Engineer: The target is a CheW-like domain-containing protein from Desulfobacterales: MKLFVFKSKDEFIGIESDYVHRIIDDSKVTQVPLTPEPYTGLLYHRGELFDVINMQLLLGYQADGSAEPNRIIILKWLDKKLAVIPDEITGMIWIDDEAESKNEYYHENHKIRLIRPDYIWKKLSELSYGPHKI

The starting nanobody, numbered sequentially like the target, is: QVQLVESGGGLVQAGGSLRLSCTASGRTSGLYSMAWFRQAPGKEREFLATVRWSDGSTYYMDSVKGRFTISRDKGKNTVYLQMDSLKPEDTAVYYCTAGFTVLISDSYWGQGTQVTVSS

Computed backbone of the complex, before any changes:
Amino acid sequence: MKLFVFKSKDEFIGIESDYVHRIIDDSKVTQVPLTPEPYTGLLYHRGELFDVINMQLLLGYQADGSAEPNRIIILKWLDKKLAVIPDEITGMIWIDDEAESKNEYYHENHKIRLIRPDYIWKKLSELSYGPHKI
Amino acid sequence: QVQLVESGGGLVQAGGSLRLSCTASGRTSGLYSMAWFRQAPGKEREFLATVRWSDGSTYYMDSVKGRFTISRDKGKNTVYLQMDSLKPEDTAVYYCTAGFTVLISDSYWGQGTQVTVSS
């Protein structure tokens, strides 16, 4: 299995490479108030509009004052326009099919948590409705 | 399953005003927000303003703040964009959107209405 690996706080996060469309640098994200904290803003890229999400905050970590997100990972999953901000990009790795536990893999003495785009989508949907959720 | 119909576009002289409206119909239960975007010829689509459906809270991009006012009528499922002090640079197709989540890119879109501002 080929994973794209990045760091969020003290965790290594792996996303299957088939869900990674593009990594871009020095992108301008337009902030949108009235949105929950993990939502960072909007990104225009090659004529398309993406919702940009801070992975550290999505995973429940508190903001640590990271001043400059230098990289944005644009995802490809269904027709959803999602992008995520990591703390630090590690790179691509090959990993054995066997997991240490559910959605956890071990590579070169590091535990890697596998996250799929449907998990990200579900977390954001839970934030969107608040007390009005049906 | 949601249909959006914009209206109120047209030709106006610089310094003039227009009011756009957009009505959402169909399965509108759980409507989270409505917003306005525009696209000028040869340019990327631009976010302008949004209103949260539950409490009417608003946000405006700096390019239109103070000149444009977004508002809503919950009873009519309608959002408005009052555009004052119009400039030739405001010439574009204006789109309304209806969202059921915080994800603006995952919204229903209207067909657009043309606004042309002559000098």

Analyst: Every structure and effect on binding here is a computational prediction, not a measurement.

Engineer: What comes of threonine in place of Tyr59 in the binder's CDR2, with isoleucine in place of Val102 in CDR3?

Analyst: The pair is computed to be favorable and becomes the current lead. Thr59 still rests against target Pro33 and adds a hydrogen bond to its backbone, while Ile102 keeps valine's contacts with target Pro36 and Ser128. The new bond or the larger hydrophobic side chain may outweigh lost contacts with target Leu34.

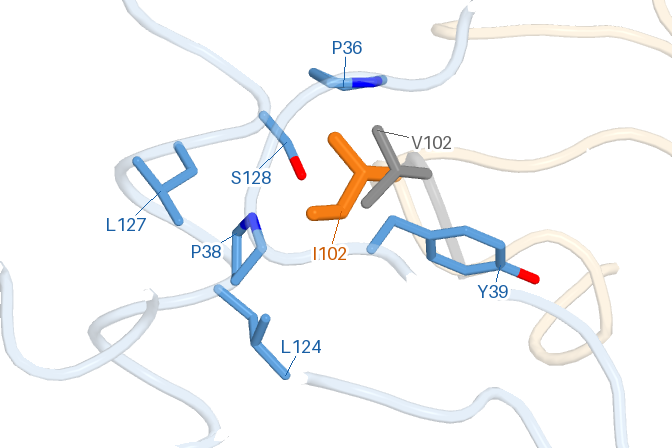
Isoleucine (orange) in place of Val102 (gray), with target residues including Pro36, Leu124 and Ser128 in blue. Only one of the repeated predictions is pictured each time, with dashes for its possible hydrogen bonds; only those that persist from model to model count as bonds in the text.

Engineer: And glutamine in place of Tyr32 in CDR1, with isoleucine in place of Thr58?

Analyst: That is computed to be unfavorable. Tyr32 lies against target Ser128, which glutamine only grazes, and position 58 stays peripheral. The binder also loses hydrogen bonds to target Pro33 and Ser128, which may contribute.

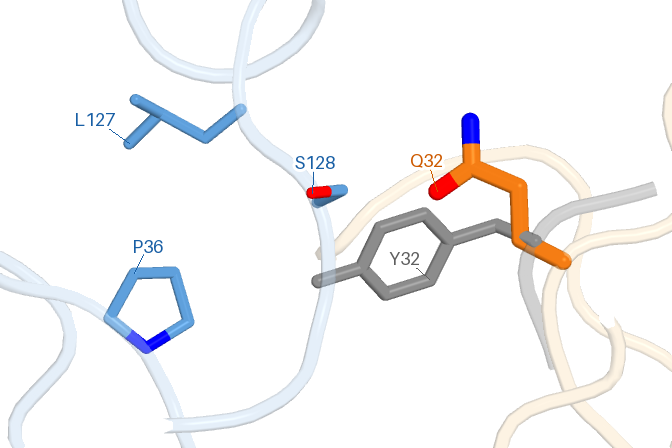
Glutamine in place of Tyr32, near target Pro36, Leu127 and Ser128.

Engineer: What about leucine in place of Tyr32 and serine in place of Thr101?

Analyst: This design is computed to be strongly unfavorable. It has no reliable pose, so its contacts are unknown. Thr101 only skims target Ser128, making the loss of tyrosine's packing there a tentative explanation.

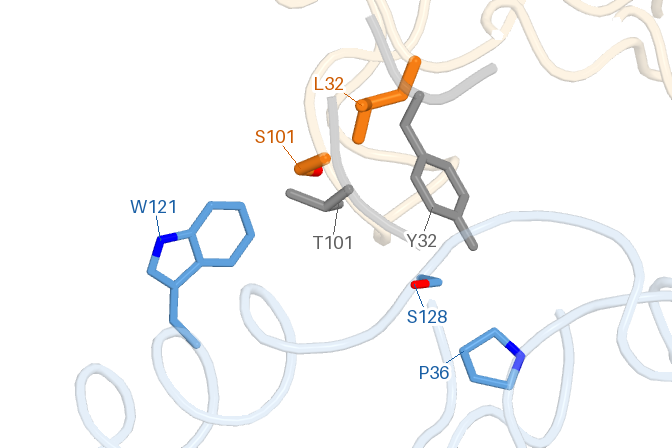
Serine in place of Thr101 and leucine in place of Tyr32, with target Pro36, Trp121 and Ser128.

Engineer: Lysine in place of both Tyr32 and Phe100, with tyrosine in place of Thr59?

Analyst: Together they are computed to be strongly unfavorable, leaving the binder's placement uncertain. In the current lead, these positions meet target Ser128, Tyr129 and Pro33, respectively. Flexible, charged lysines may substitute poorly for rings beside uncharged residues.

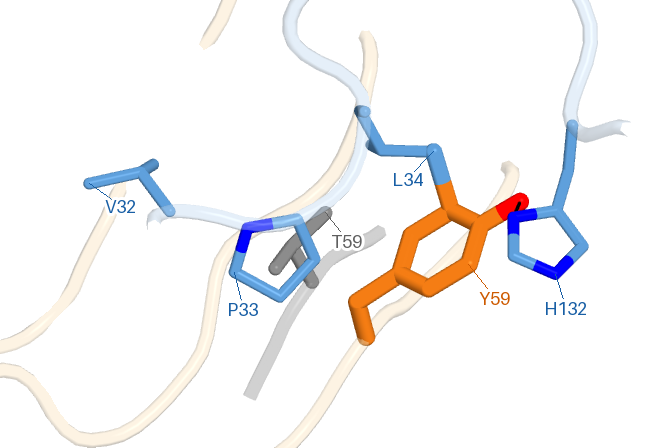
Tyrosine in place of Thr59, beside target Val32, Pro33 and Leu34.

Engineer: How do leucine in place of Thr59 and phenylalanine in place of Ile104 fare?

Analyst: They are computed to be unfavorable. Phe104 keeps target Val32 and Asp51 but trades Tyr39 for Leu42. Leu59 touches target Val32 and Pro33, yet lacks a hydroxyl and loses the hydrogen bond to Pro33. That loss, alongside a vanished bond to target Ser128, may be the cost.

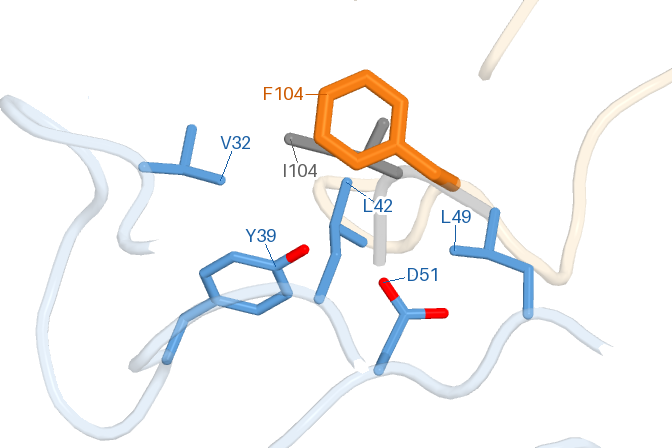
Phenylalanine in place of Ile104, among target Val32, Tyr39 and Leu42.

Engineer: And phenylalanine in place of Ile104 with threonine in place of Ser105?

Analyst: This combination is computed to be strongly favorable and becomes the current lead. Phe104 reaches target Leu42 while retaining Val32 and Tyr39. Thr105 preserves serine's hydrogen bonds to target Asp51, adds one to the Lys81 backbone, and gains packing against Phe50 and Asp51. The ring and extra methyl probably fill space without sacrificing polar bonds. Since Phe104 also appears in the previous design, its partner mutation seems to matter.

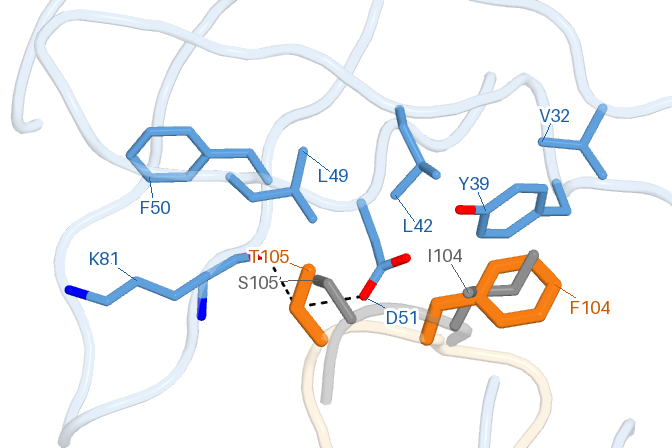
Threonine in place of Ser105 and phenylalanine in place of Ile104, with target Tyr39, Leu42, Phe50 and Asp51.

Engineer: What of asparagine in place of Leu103, alanine in place of Phe104 and arginine in place of Asp106?

Analyst: The set is computed to be strongly unfavorable, with no dependable pose. Leu103 normally nestles among target Ile53, Leu82, Trp121 and Leu124, a likely mismatch for polar asparagine. Alanine removes the ring, and arginine reverses the charge that pairs with target Lys80. Any could be responsible.

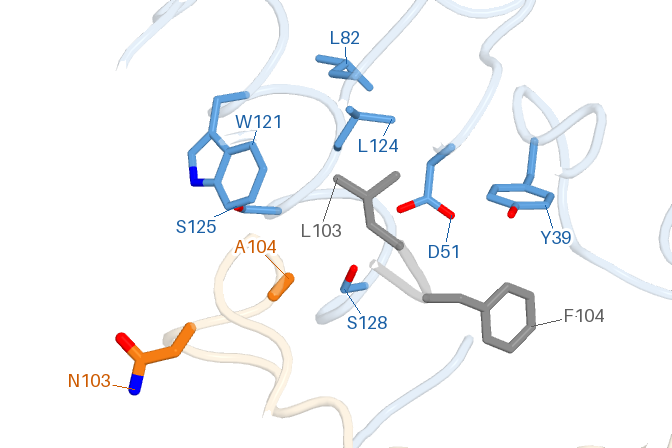
Asparagine in place of Leu103 and alanine in place of Phe104, overlaid on the earlier pose beside target Tyr39, Leu82 and Trp121.

Engineer: Asparagine in place of Gly30, threonine in place of Leu31 and tyrosine in place of Phe104?

Analyst: These are computed to be strongly unfavorable. Tyr104 keeps target Val32, Tyr39 and Asp51 but loses Leu42, perhaps because its hydroxyl suits that hydrophobic patch poorly. The CDR1 positions make no lasting contact before or after, though they could affect loop shape.

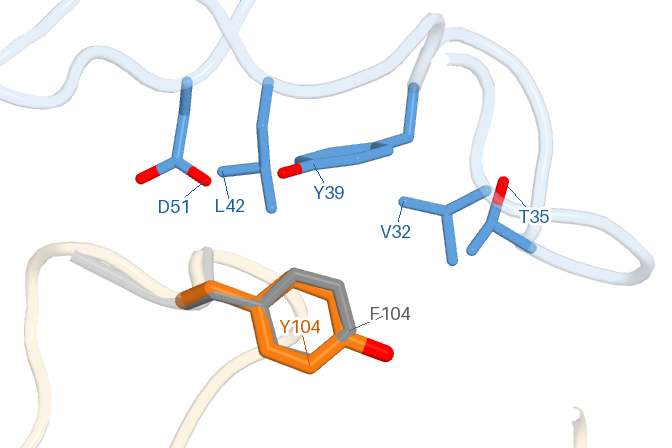
Tyrosine in place of Phe104, near target Val32, Tyr39 and Leu42.

Engineer: What follows from tyrosine in place of Ser33, aspartate in place of Phe100 and tryptophan in place of Ser107?

Analyst: The result is computed to be favorable, making this the current lead. Neither serine has a steady partner, whereas both new rings lie against target Tyr129, with binder Tyr33 also reaching target Gly130. Asp100 bonds backbone to backbone with target Tyr129, which Phe100 only brushes in the preceding lead. Aromatic packing plausibly helps, but the pose also shifts, blurring the credit.

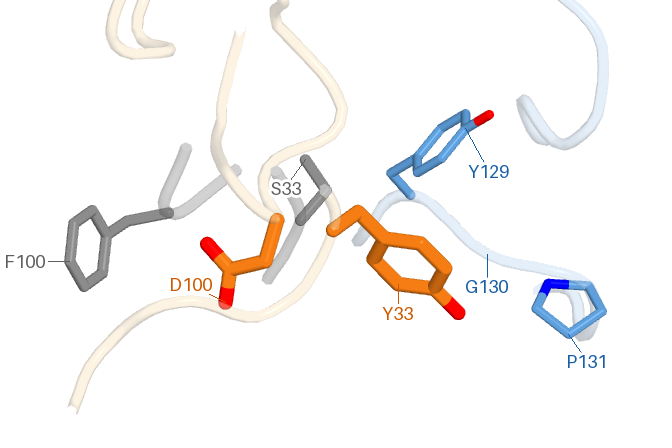
Tyrosine in place of Ser33 and aspartate in place of Phe100, with target Tyr129, Gly130 and Pro131.

Engineer: Arginine in place of Leu103 and tryptophan in place of Thr105?

Analyst: That pairing is computed to be strongly unfavorable, and no clear pose emerges. Arginine would bring charge to target Trp121 and Leu124, while tryptophan removes the hydroxyl beside target Asp51 and may crowd the site.

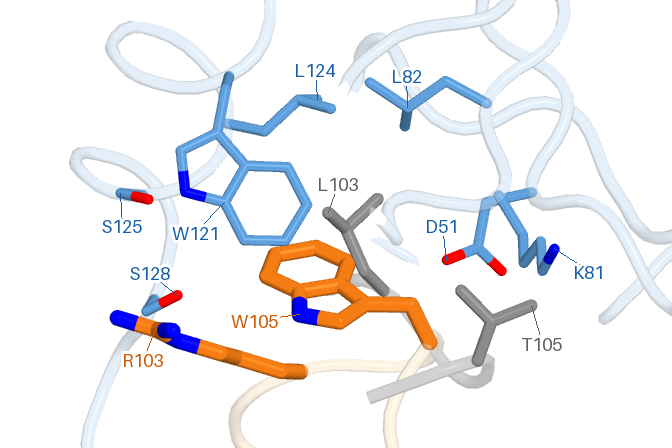
Tryptophan in place of Thr105 and arginine in place of Leu103, near target Asp51, Trp121 and Leu124.

Engineer: How about isoleucine in place of Thr50 in CDR2 and glutamine in place of Asp100?

Analyst: They are computed to be strongly unfavorable. The pose shifts, with Ile50 scarcely reaching target Val32 and Pro33, and Gln100 grazing target Ser128. Binder positions 33, 50 and 100 all lose target Tyr129, suggesting it is an important anchor.

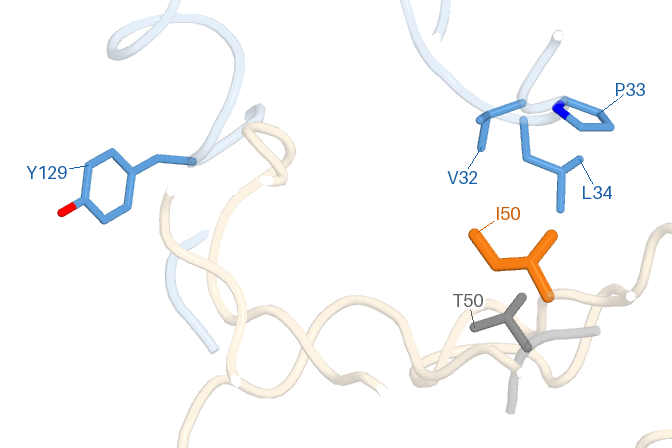
Isoleucine in place of Thr50, with target Val32, Pro33 and Tyr129.

Engineer: And leucine in place of both Ile102 and Phe104?

Analyst: This is computed to be strongly unfavorable, without a trustworthy pose. In the current lead, Ile102 fits against target Pro36, Tyr39, Leu124 and Leu127, and Phe104 against target Val32, Thr35, Tyr39 and Tyr129. Leucine is also hydrophobic, so shape probably matters.

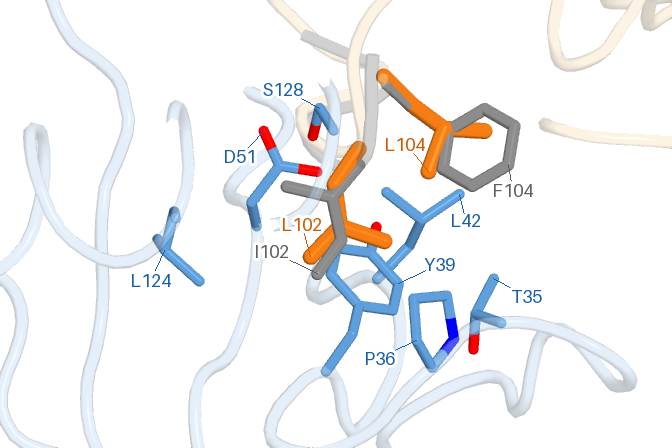
Leucine in place of Phe104 and Ile102, among target Pro36, Tyr39 and Leu124.

Engineer: Tryptophan in place of Tyr33, glutamate in place of Ile102 and isoleucine in place of Thr105?

Analyst: The design is computed to be strongly unfavorable, and its placement is unresolved. Glutamate may bury a charge, isoleucine cannot offer a hydroxyl to target Asp51, and tryptophan may fit differently against target Tyr129.

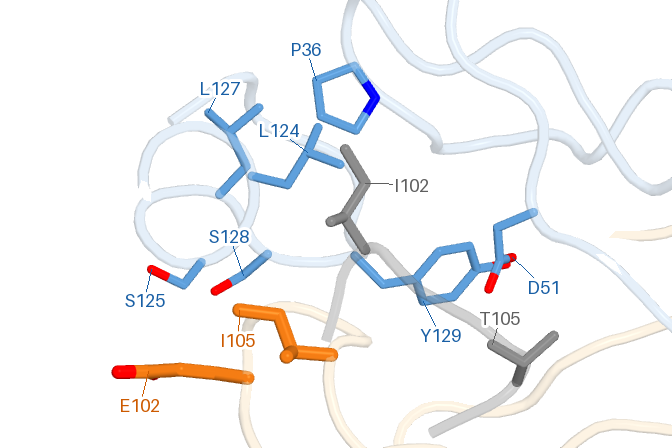
Glutamate in place of Ile102 and isoleucine in place of Thr105, overlaid on the earlier pose near target Pro36, Asp51 and Leu124.

Engineer: What about phenylalanine in place of Ile102 and tyrosine in place of Thr105?

Analyst: Jointly they are computed to be strongly unfavorable. Phe102 keeps isoleucine's partners and adds target Ser128. Tyr105 reaches target Lys80, Leu82 and Trp121 but gives up Leu49, Phe50 and the side-chain hydrogen bond to Asp51. The added packing apparently does not compensate.

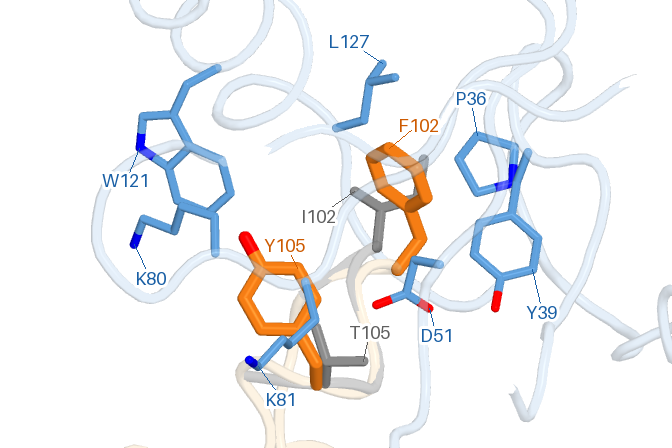
Phenylalanine in place of Ile102 and tyrosine in place of Thr105, with target Pro36, Asp51 and Trp121.

Engineer: Tyrosine in place of Thr101, threonine in place of Leu103 and isoleucine in place of Phe104?

Analyst: These mutations are computed to be strongly unfavorable, yielding no credible pose. Thr101 hardly engages the target, and earlier leads accommodate Ile104. Suspicion therefore falls on shorter, polar Thr103 beside target Trp121 and Leu124, though nothing isolates it.

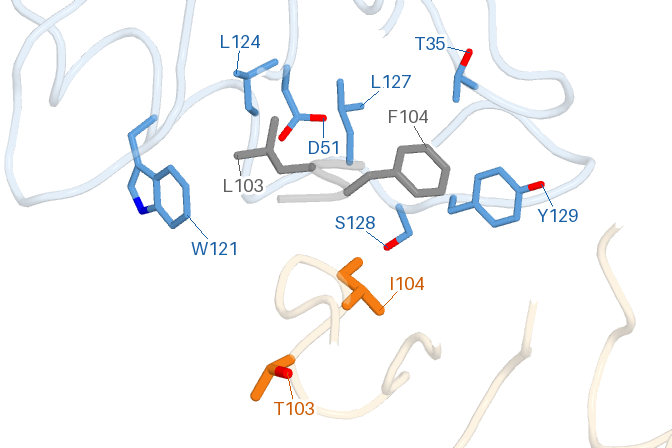
Isoleucine in place of Phe104 and threonine in place of Leu103, overlaid on the earlier pose beside target Asp51, Trp121 and Leu124.

Engineer: Which design comes out best?

Analyst: The current lead, computed to be far more favorable than the start, carries Tyr33, Thr59, Asp100, Ile102, Phe104, Thr105 and Trp107: QVQLVESGGGLVQAGGSLRLSCTASGRTSGLYYMAWFRQAPGKEREFLATVRWSDGSTTYMDSVKGRFTISRDKGKNTVYLQMDSLKPEDTAVYYCTAGDTILFTDWYWGQGTQVTVSS

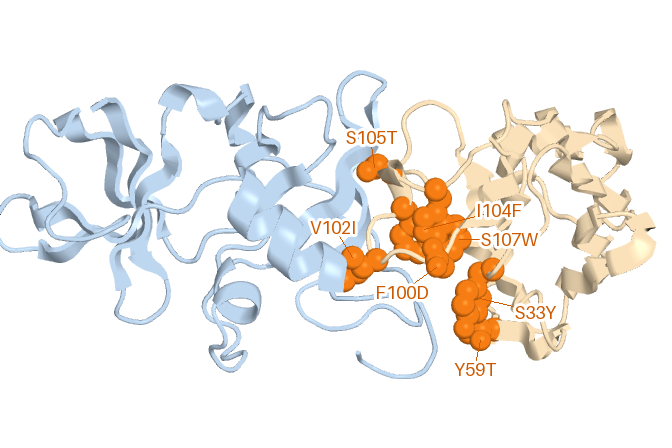
The final complex, with the target pale blue, the binder pale orange and side chains differing from the start as orange spheres.

Engineer: What does this target want from a binder?

Analyst: The predictions favor a closely fitted hydrophobic CDR3: Ile102 against target Pro36 and Leu127, Leu103 against target Trp121 and Leu124, and Phe104 against target Val32 and Tyr39. Beside these, they favor small, hydroxyl-bearing Thr105 for target Asp51 and acidic Asp106 for target Lys80. The binder's aromatic Tyr33 and Trp107, along with Thr50 and the Asp100 backbone, surround target Tyr129, while framework Phe37 and Phe47 cover target Val32.

They disfavor designs with polar or charged residues at binder positions 102 and 103, bulk at 105, an added hydroxyl or smaller side chain at 104, or lost contact with target Tyr129. Because the mutations come in groups, each positional preference remains an inference.